# Substitutions in a nanobody against a bacterial tautomerase domain

The starting design is a 117-residue nanobody that sits against a largely helical, glutamate-rich face of its target, a 4-oxalocrotonate tautomerase domain-containing protein from Candidatus Kaiserbacteria bacterium. All structures and binding outcomes here are computed, and none is measured.

Target: MPTVLLQYQDRKDVGMRALLNTLAENLPRIIAEQMNIPGHELHDGGVSEKEIIYDAQPYSQYARNTNGLQITVRAHRFEERLARINEMTDAIKEGVVESLRGIEQPFKIAVEVDLVDMGYTTT

Starting binder: QVQLQESGGGLVQPGGSLRLSCAASGFTFSRSFMRWYRQAPGEEREFVAFITSSGSITNYADSVKGRFTISRDNGKNTLYLQMNSLKPEDTAVYFCVASLGPDKYSWGQGTQVTVSS

Computed backbone of the complex, before any changes:
């Protein structure tokens, strides 16, 4: 299952509630459509937006040298995903930029996609 | 070779409607974010609408919200723009734009839309 963490600079001069609500709505959709491998089963290369584990956390008071918005996506490696990693990473960034159209904000936006071999199980 | 071919432009009276199409080939259309831009004579190109690869998210310039609808048919590799309640200020050449990766955009040749009373 892809996991997504948004880390952000919490700024009083930005409409953070609207920004965070918009990204919580849109990021799982964007990531699912980019990560899904057509013809694969869910949980085995197939992804819907409800399969995305998403959270958003402000940086601590001890953070240094941060981007304004940092999106980290961790997902299982498939050759189909790896072959598109740069395109996928850019599409996620573009989706964030477009989602925030109309919200005034000064953030540098960074996206990192980590494709890993992992075990995963639940109850 | 990436190709984007717009069609459906023409002359229409104010309040009228047009539907633009953009036929795409030479890339994986179903993975690409797509946009419409427009350019009036003597003006810079202006963002009109945006759609994600599945169509799950759309966005519009304020000047066209509620009047224009972007859509796509990934089975036909075609992007659409439904333009309703057209105004003279919508007169422009409309361009289909594909995002192909970091700093990689492809533009169509454009189709003319003229709204005149």
């Amino acid at each position: 299952m892809p996991t997504v963490l948004l880390q952000y600079q919490d700024r009083k001069d930005v409409g953070m509630r609207a920004l965070l609500n918009t990204l919580a709505e849109n990021l799982p959709r964007i990531i699912a459509e980019q990560m899904n491998i057509p013809g694969h089963e869910l949980h085995d290369g197939g992804v819907s937006e409800k399969e995305i584990i998403y959270d958003a956390q402000p940086y601590s008071q001890y953070a240094r040298n941060t981007n304004g918005l940092q999106i980290t996506v961790r997902a299982h490696r498939f050759e189909e995903r790896l072959a598109r990693i740069n395109e996928m990473t850019d599409a996620i960034k573009e989706g964030v930029v477009e989602s925030l159209r109309g919200i005034e904000q000064p953030f540098k936006i960074a996206v990192e996609v980590d494709l890993v071999d992992m075990g995963y199980t639940t109850t | 070779q990436v190709q984007l071919q717009e069609s459906g432009g023409g002359l229409v009276q104010p309040g009228g409607s047009l539907r633009l199409s953009c036929a795409a080939s030479g890339f994986t259309f179903s993975r690409s974010f797509m946009r419409w831009y427009r350019q009036a004579p003597g003006e810079e190109r202006e963002f009109v609408a945006f759609i994600t690869s599945s169509g799950s998210i759309t966005n519009y310039a304020d000047s066209v919200k509620g009047r224009f609808t972007i859509s796509r048919d990934n089975g036909k590799n075609t992007l659409y723009l439904q333009m309703n309640s057209l105004k003279p200020e919508d007169t422009a050449v409309y361009f289909c734009v594909a995002s192909l990766g970091p700093d990689k955009y492809s533009w169509g040749q454009g189709t003319q839309v003229t709204v005149s009373s």

Numbering runs sequentially along each chain, without an antibody scheme. In the binder's CDR2, T52, S53, S54 and S56 hydrogen-bond to target E33, while binder I57 lies against target N26, R29 and I30. From CDR1, R35 forms salt bridges with target E94 and E98. From CDR3, S99 and Y105 hydrogen-bond to target E94.

## Y105H

Y105H makes predicted binding essentially no different. Histidine keeps the tyrosine's hydrogen bond to target E94, so either ring seems able to do this job. The starting design remains the running best.

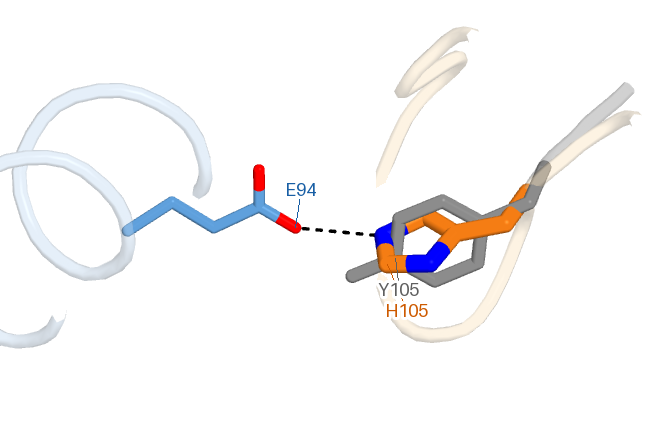
Y105H beside target E94, with the old side chain gray, the new one orange and target residues blue. Here and below, any dashes link polar atoms that lie close in one sampled model; the text counts only contacts that most of the models share.

## R35F

With R35F engineered in, the target is predicted to find the binder a far looser partner. Phenylalanine cannot replace the arginine's salt bridges to target E94 and E98, and the variant has no reliable docking position. Losing the charge is the likely cause, and R35 stays.

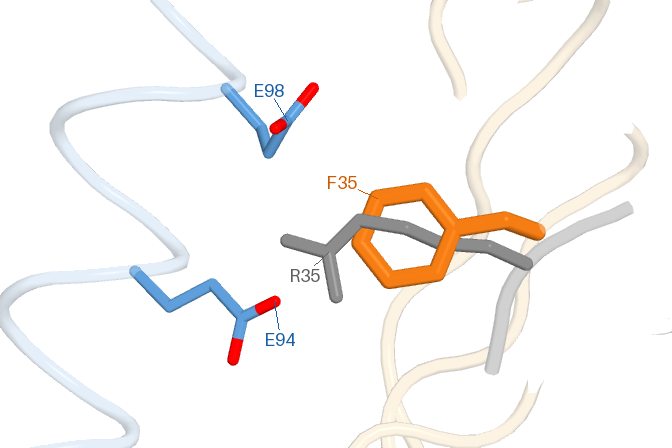
R35F beside target E94 and E98.

## R35T+F50Y

In the modelling, R35T+F50Y appears to compromise binding severely. Threonine also removes the charge at position 35, while tyrosine alters a CDR2 ring that rests on target E98. No trustworthy complex emerges, and this variant alone cannot divide the blame. Both substitutions are dropped.

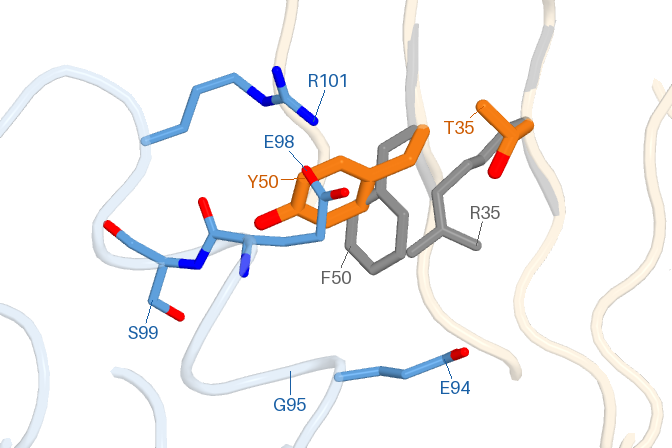
R35T+F50Y laid onto the earlier design's pose, with target E94, G95, E98, S99 and R101.

## F50Y

With only F50Y present, the binder's hold is expected to loosen greatly. Adding a hydroxyl to the ring against target E98 is enough to leave the binding mode uncertain. Perhaps it lacks room or a hydrogen-bond partner there. F50 stays.

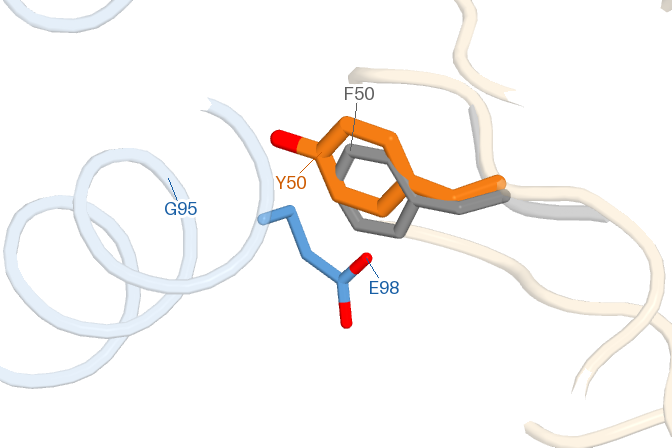
F50Y beside target G95 and E98.

## S54V+L100V

S54V+L100V makes predicted binding stronger. In CDR2, V54 still lies against target E33, but without the serine's hydrogen bonds. In CDR3, L100 only grazes target E87, and V100 has no consistent partner. The bonds from binder S53 to target Q34 and binder Y105 to target E94 also disappear.

These losses do not explain the gain, and neither substitution can be credited alone. The pair becomes the running best.

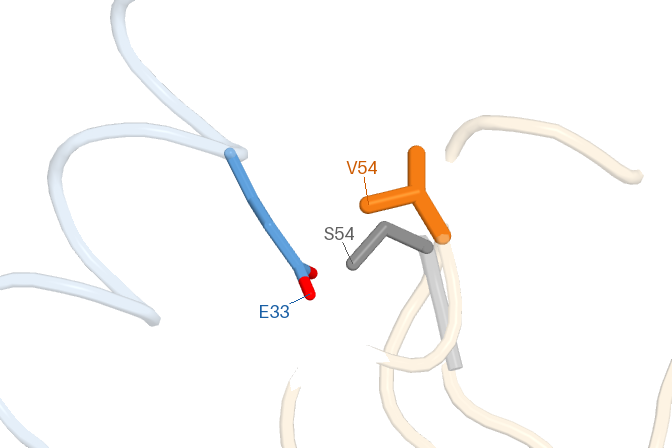
S54V beside target E33.

## T52N+N59S

Given T52N+N59S, the binder is modelled as a much looser partner. In the running best, T52 hydrogen-bonds to target E33, and binder N59 to the backbone of target E98. The variant cannot be placed reliably. Both replacements are polar, so reach and geometry may be the problem at one or both sites. Neither is kept.

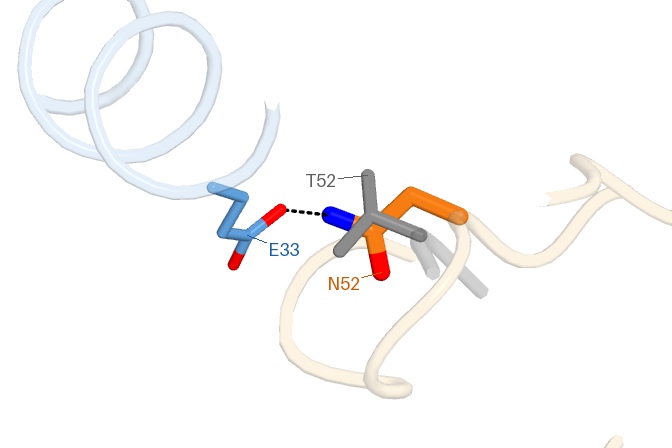
T52N beside target E33.

## S53F

By the predictions, S53F appears to compromise binding. The backbone at position 53 still bonds to target E33, but the side-chain bond is gone, as is binder R31's bond to the E33 backbone. A small hydroxyl probably suits this carboxylate better than a bulky ring does. S53 stays.

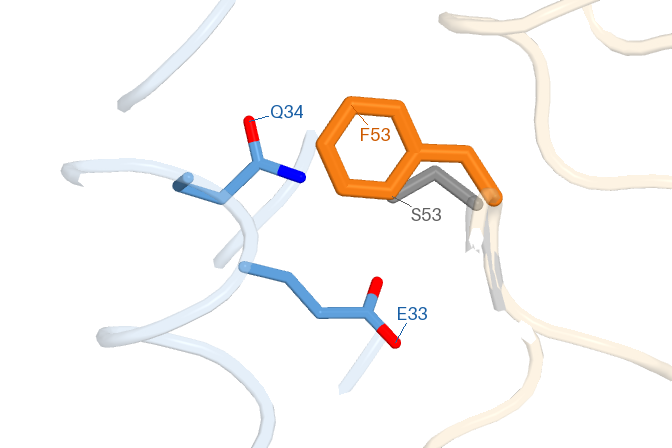
S53F beside target E33 and Q34.

## P102K

Provided P102K is present, the binder's computed hold tightens. Proline and lysine both rest against target D90 from CDR3, so the contacts do not explain the improvement. A positive charge may suit this acidic surface, or the loop may relax without proline, but no new salt bridge appears. P102K joins S54V+L100V in the running best.

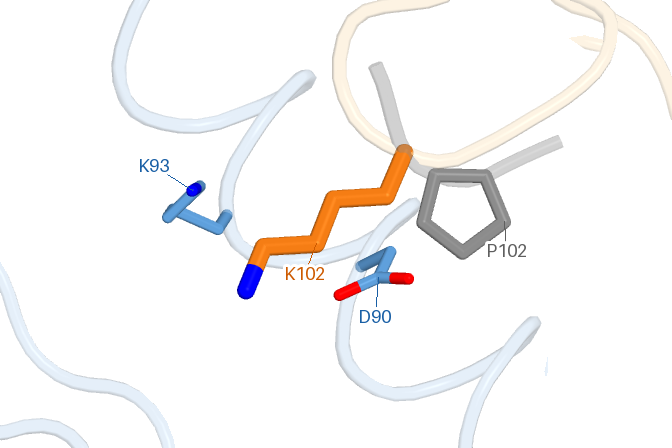
P102K beside target D90 and K93.

## S56I

S56I makes modelled binding weaker. Isoleucine keeps the contact with target R29 and E33 and the backbone bond to E33, but lacks the hydroxyl that also bonds to that glutamate. Binder D103 gains a salt bridge to target K93, and binder R35 settles against target E94, apparently without making up the loss. S56 stays.

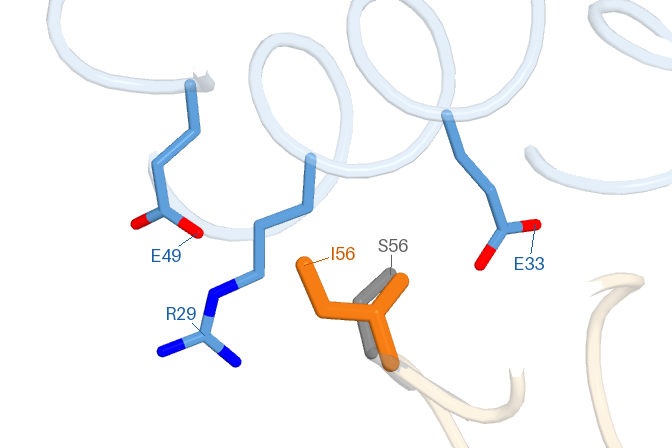
S56I among target R29, E33 and E49.

## S56G+S99D

If S56G+S99D goes in, the target is expected to find the binder a far looser partner. Glycine offers only backbone bonds to target R29 and E33. At binder position 99, a hydrogen bond to target E94 gives way to a negative charge beside it, and binder D103 also nears E94 while pairing with target K93. Binder K102 loses target D90.

Repulsion and the missing hydroxyls could both contribute. The pair is discarded.

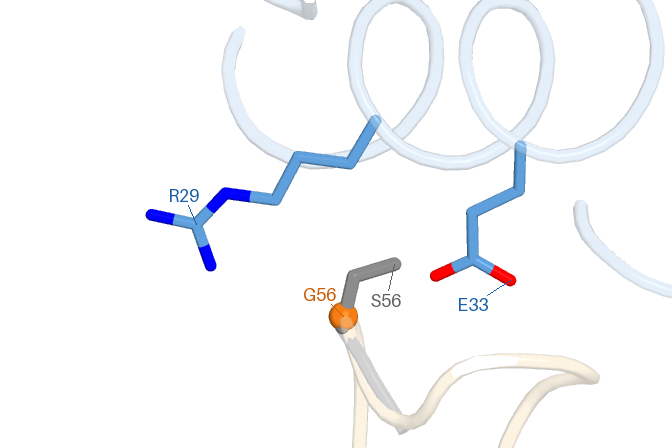
S56G beside target R29 and E33.

## S56Y

As computed, S56Y appears to weaken binding. Tyrosine keeps the packing against target R29 and E33 and the backbone bond, but its hydroxyl, presumably too far out, does not take over serine's bond to E33. The decline comes despite new contacts from binder R31 to target N36 and binder F33 to target G95. The running best is unchanged.

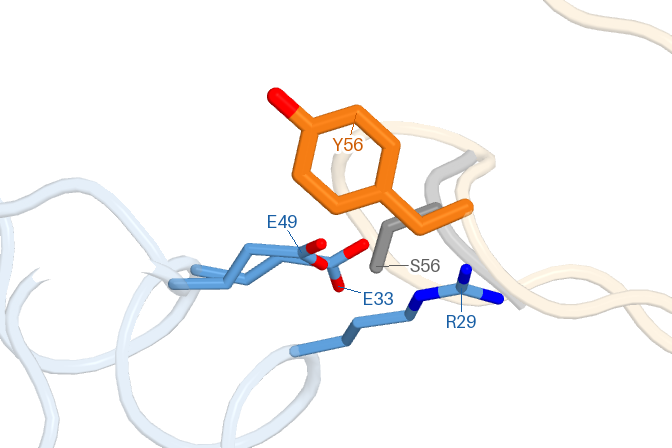
S56Y among target R29, E33 and E49.

## T52Q+S56R

With T52Q+S56R present, the predicted hold loosens sharply. Two short side chains that bond to target E33 become long ones, and no dependable pose results. Arginine can pair with glutamate in principle, but one or both replacements may crowd this loop. Neither is carried forward.

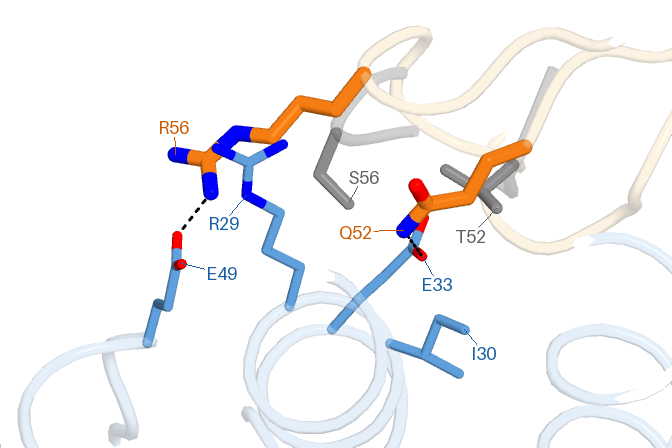
T52Q+S56R among target R29, I30, E33 and E49.

## R31Y+N59W

R31Y+N59W makes computed binding weaker. In CDR1, tyrosine stays against target R84 and removes a like-charge pairing, but loses the bond to the target's E33 backbone. Tryptophan gives up the bond to the target's E98 backbone and only brushes target R101. Binder S56 also slips off target R29.

These losses seem to outweigh new links from binder S53 to target Q34 and binder D103 to target K93. Both substitutions are dropped.

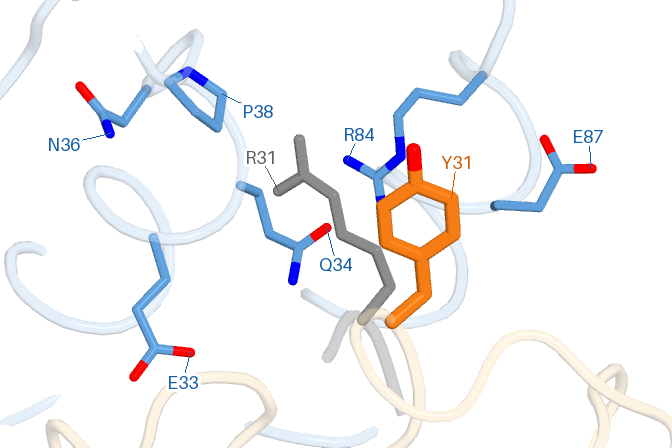
R31Y among target E33, Q34, N36, P38, R84 and E87.

## F33A

Carrying F33A, the binder is a looser partner in the prediction. The CDR1 ring covers target A91 and E94, whereas alanine hardly reaches E94, probably leaving a gap. Binder R31 gains contact with target E87 but loses its bond to the target's E33 backbone. F33 stays.

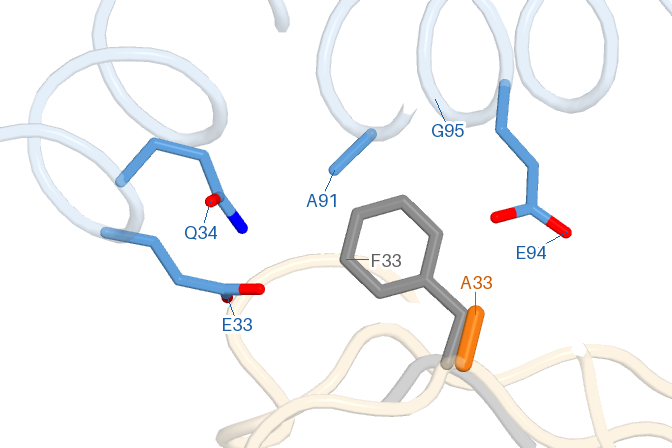
Binder F33A among target E33, Q34, A91, E94 and G95.

## S56N

In the modelling, S56N appears to compromise binding badly. Although polar, asparagine makes neither of serine's bonds to target E33 and only skims that residue and target R29. Binder R31 and V54 also lose backbone-mediated bonds with E33, suggesting a disturbance beyond one side chain. S56 is retained.

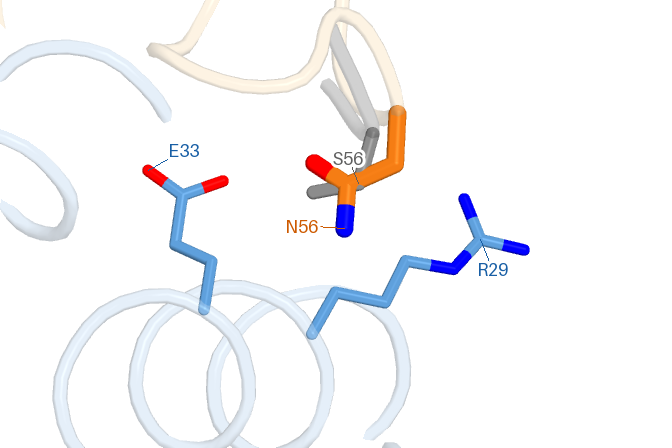
S56N beside target R29 and E33.

## I57L

With I57L present, the binder's hold is predicted to stay about the same. Leucine keeps target N26 and I30 but loses R29, and binder R31's bond to the target's E33 backbone drops out. The reshaped aliphatic side chain seems tolerated, but the running best is unchanged.

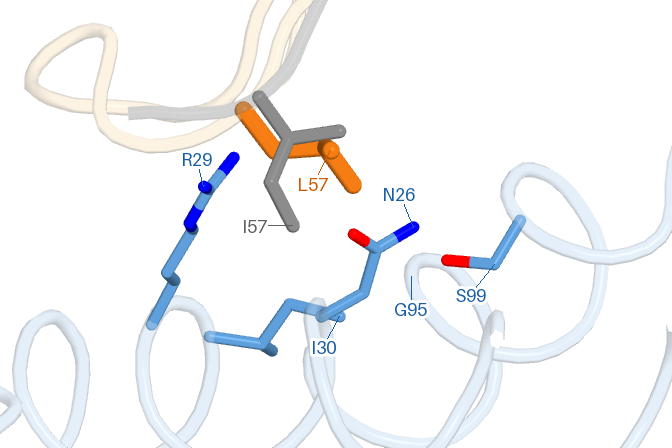
I57L among target N26, R29, I30, G95 and S99.

## I57V

I57V makes predicted binding stronger. Valine keeps contact with target N26, R29 and I30. Neighbouring binder S56 gains a bond to the target's R29 backbone while ceasing to pack against E33, and binder R31 loses its bond to the E33 backbone.

Valine retains isoleucine's beta branch, which leucine lacks, and its smaller size may let the loop settle closer. This variant becomes the running best.

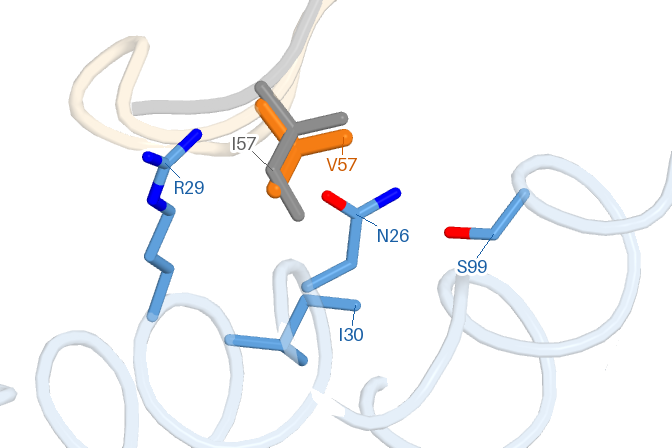
I57V among target N26, R29, I30 and S99.

## S54V+I57V+L100V+P102K

The best design overall carries these four substitutions and is predicted to bind far better than the start, with a confidently modelled interface.

Final binder: QVQLQESGGGLVQPGGSLRLSCAASGFTFSRSFMRWYRQAPGEEREFVAFITSVGSVTNYADSVKGRFTISRDNGKNTLYLQMNSLKPEDTAVYFCVASVGKDKYSWGQGTQVTVSS

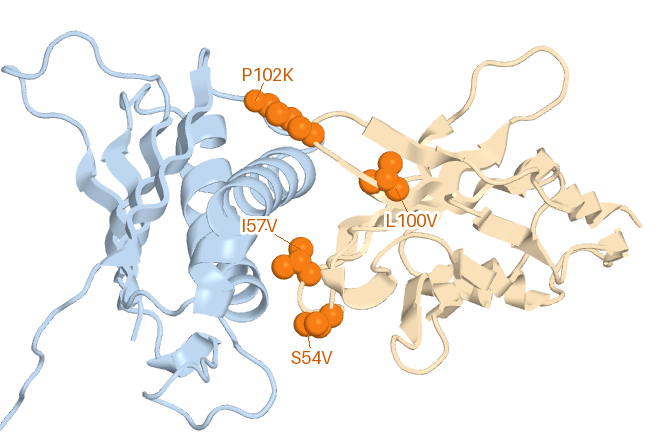
The final complex, with the target pale blue, the binder pale orange and side chains that differ from the start as orange spheres.

## What this target wants from a binder

Around target E33, the predictions favor short hydroxyl side chains at binder T52, S53 and S56. The evidence is strongest at 56, where isoleucine, tyrosine and asparagine each do worse, whereas T52 changes only in paired substitutions. Not every hydroxyl is needed, since the best design has valine at 54.

Around target E94 and E98, they favor the positive charge of binder R35, flanked by phenylalanines at 33 and 50. Binder N59 and S99 add hydrogen bonds, though neither is tested alone. Toward the edges, position 57 wants a compact aliphatic side chain against target N26, R29 and I30, and position 102 does better with lysine than proline beside target D90.

The predictions argue against enlarging the small residues that bond to target E33, removing the charge at binder 35, shrinking binder F33 or adding a hydroxyl to binder F50. More tentatively, they also argue against placing an acid beside target E94.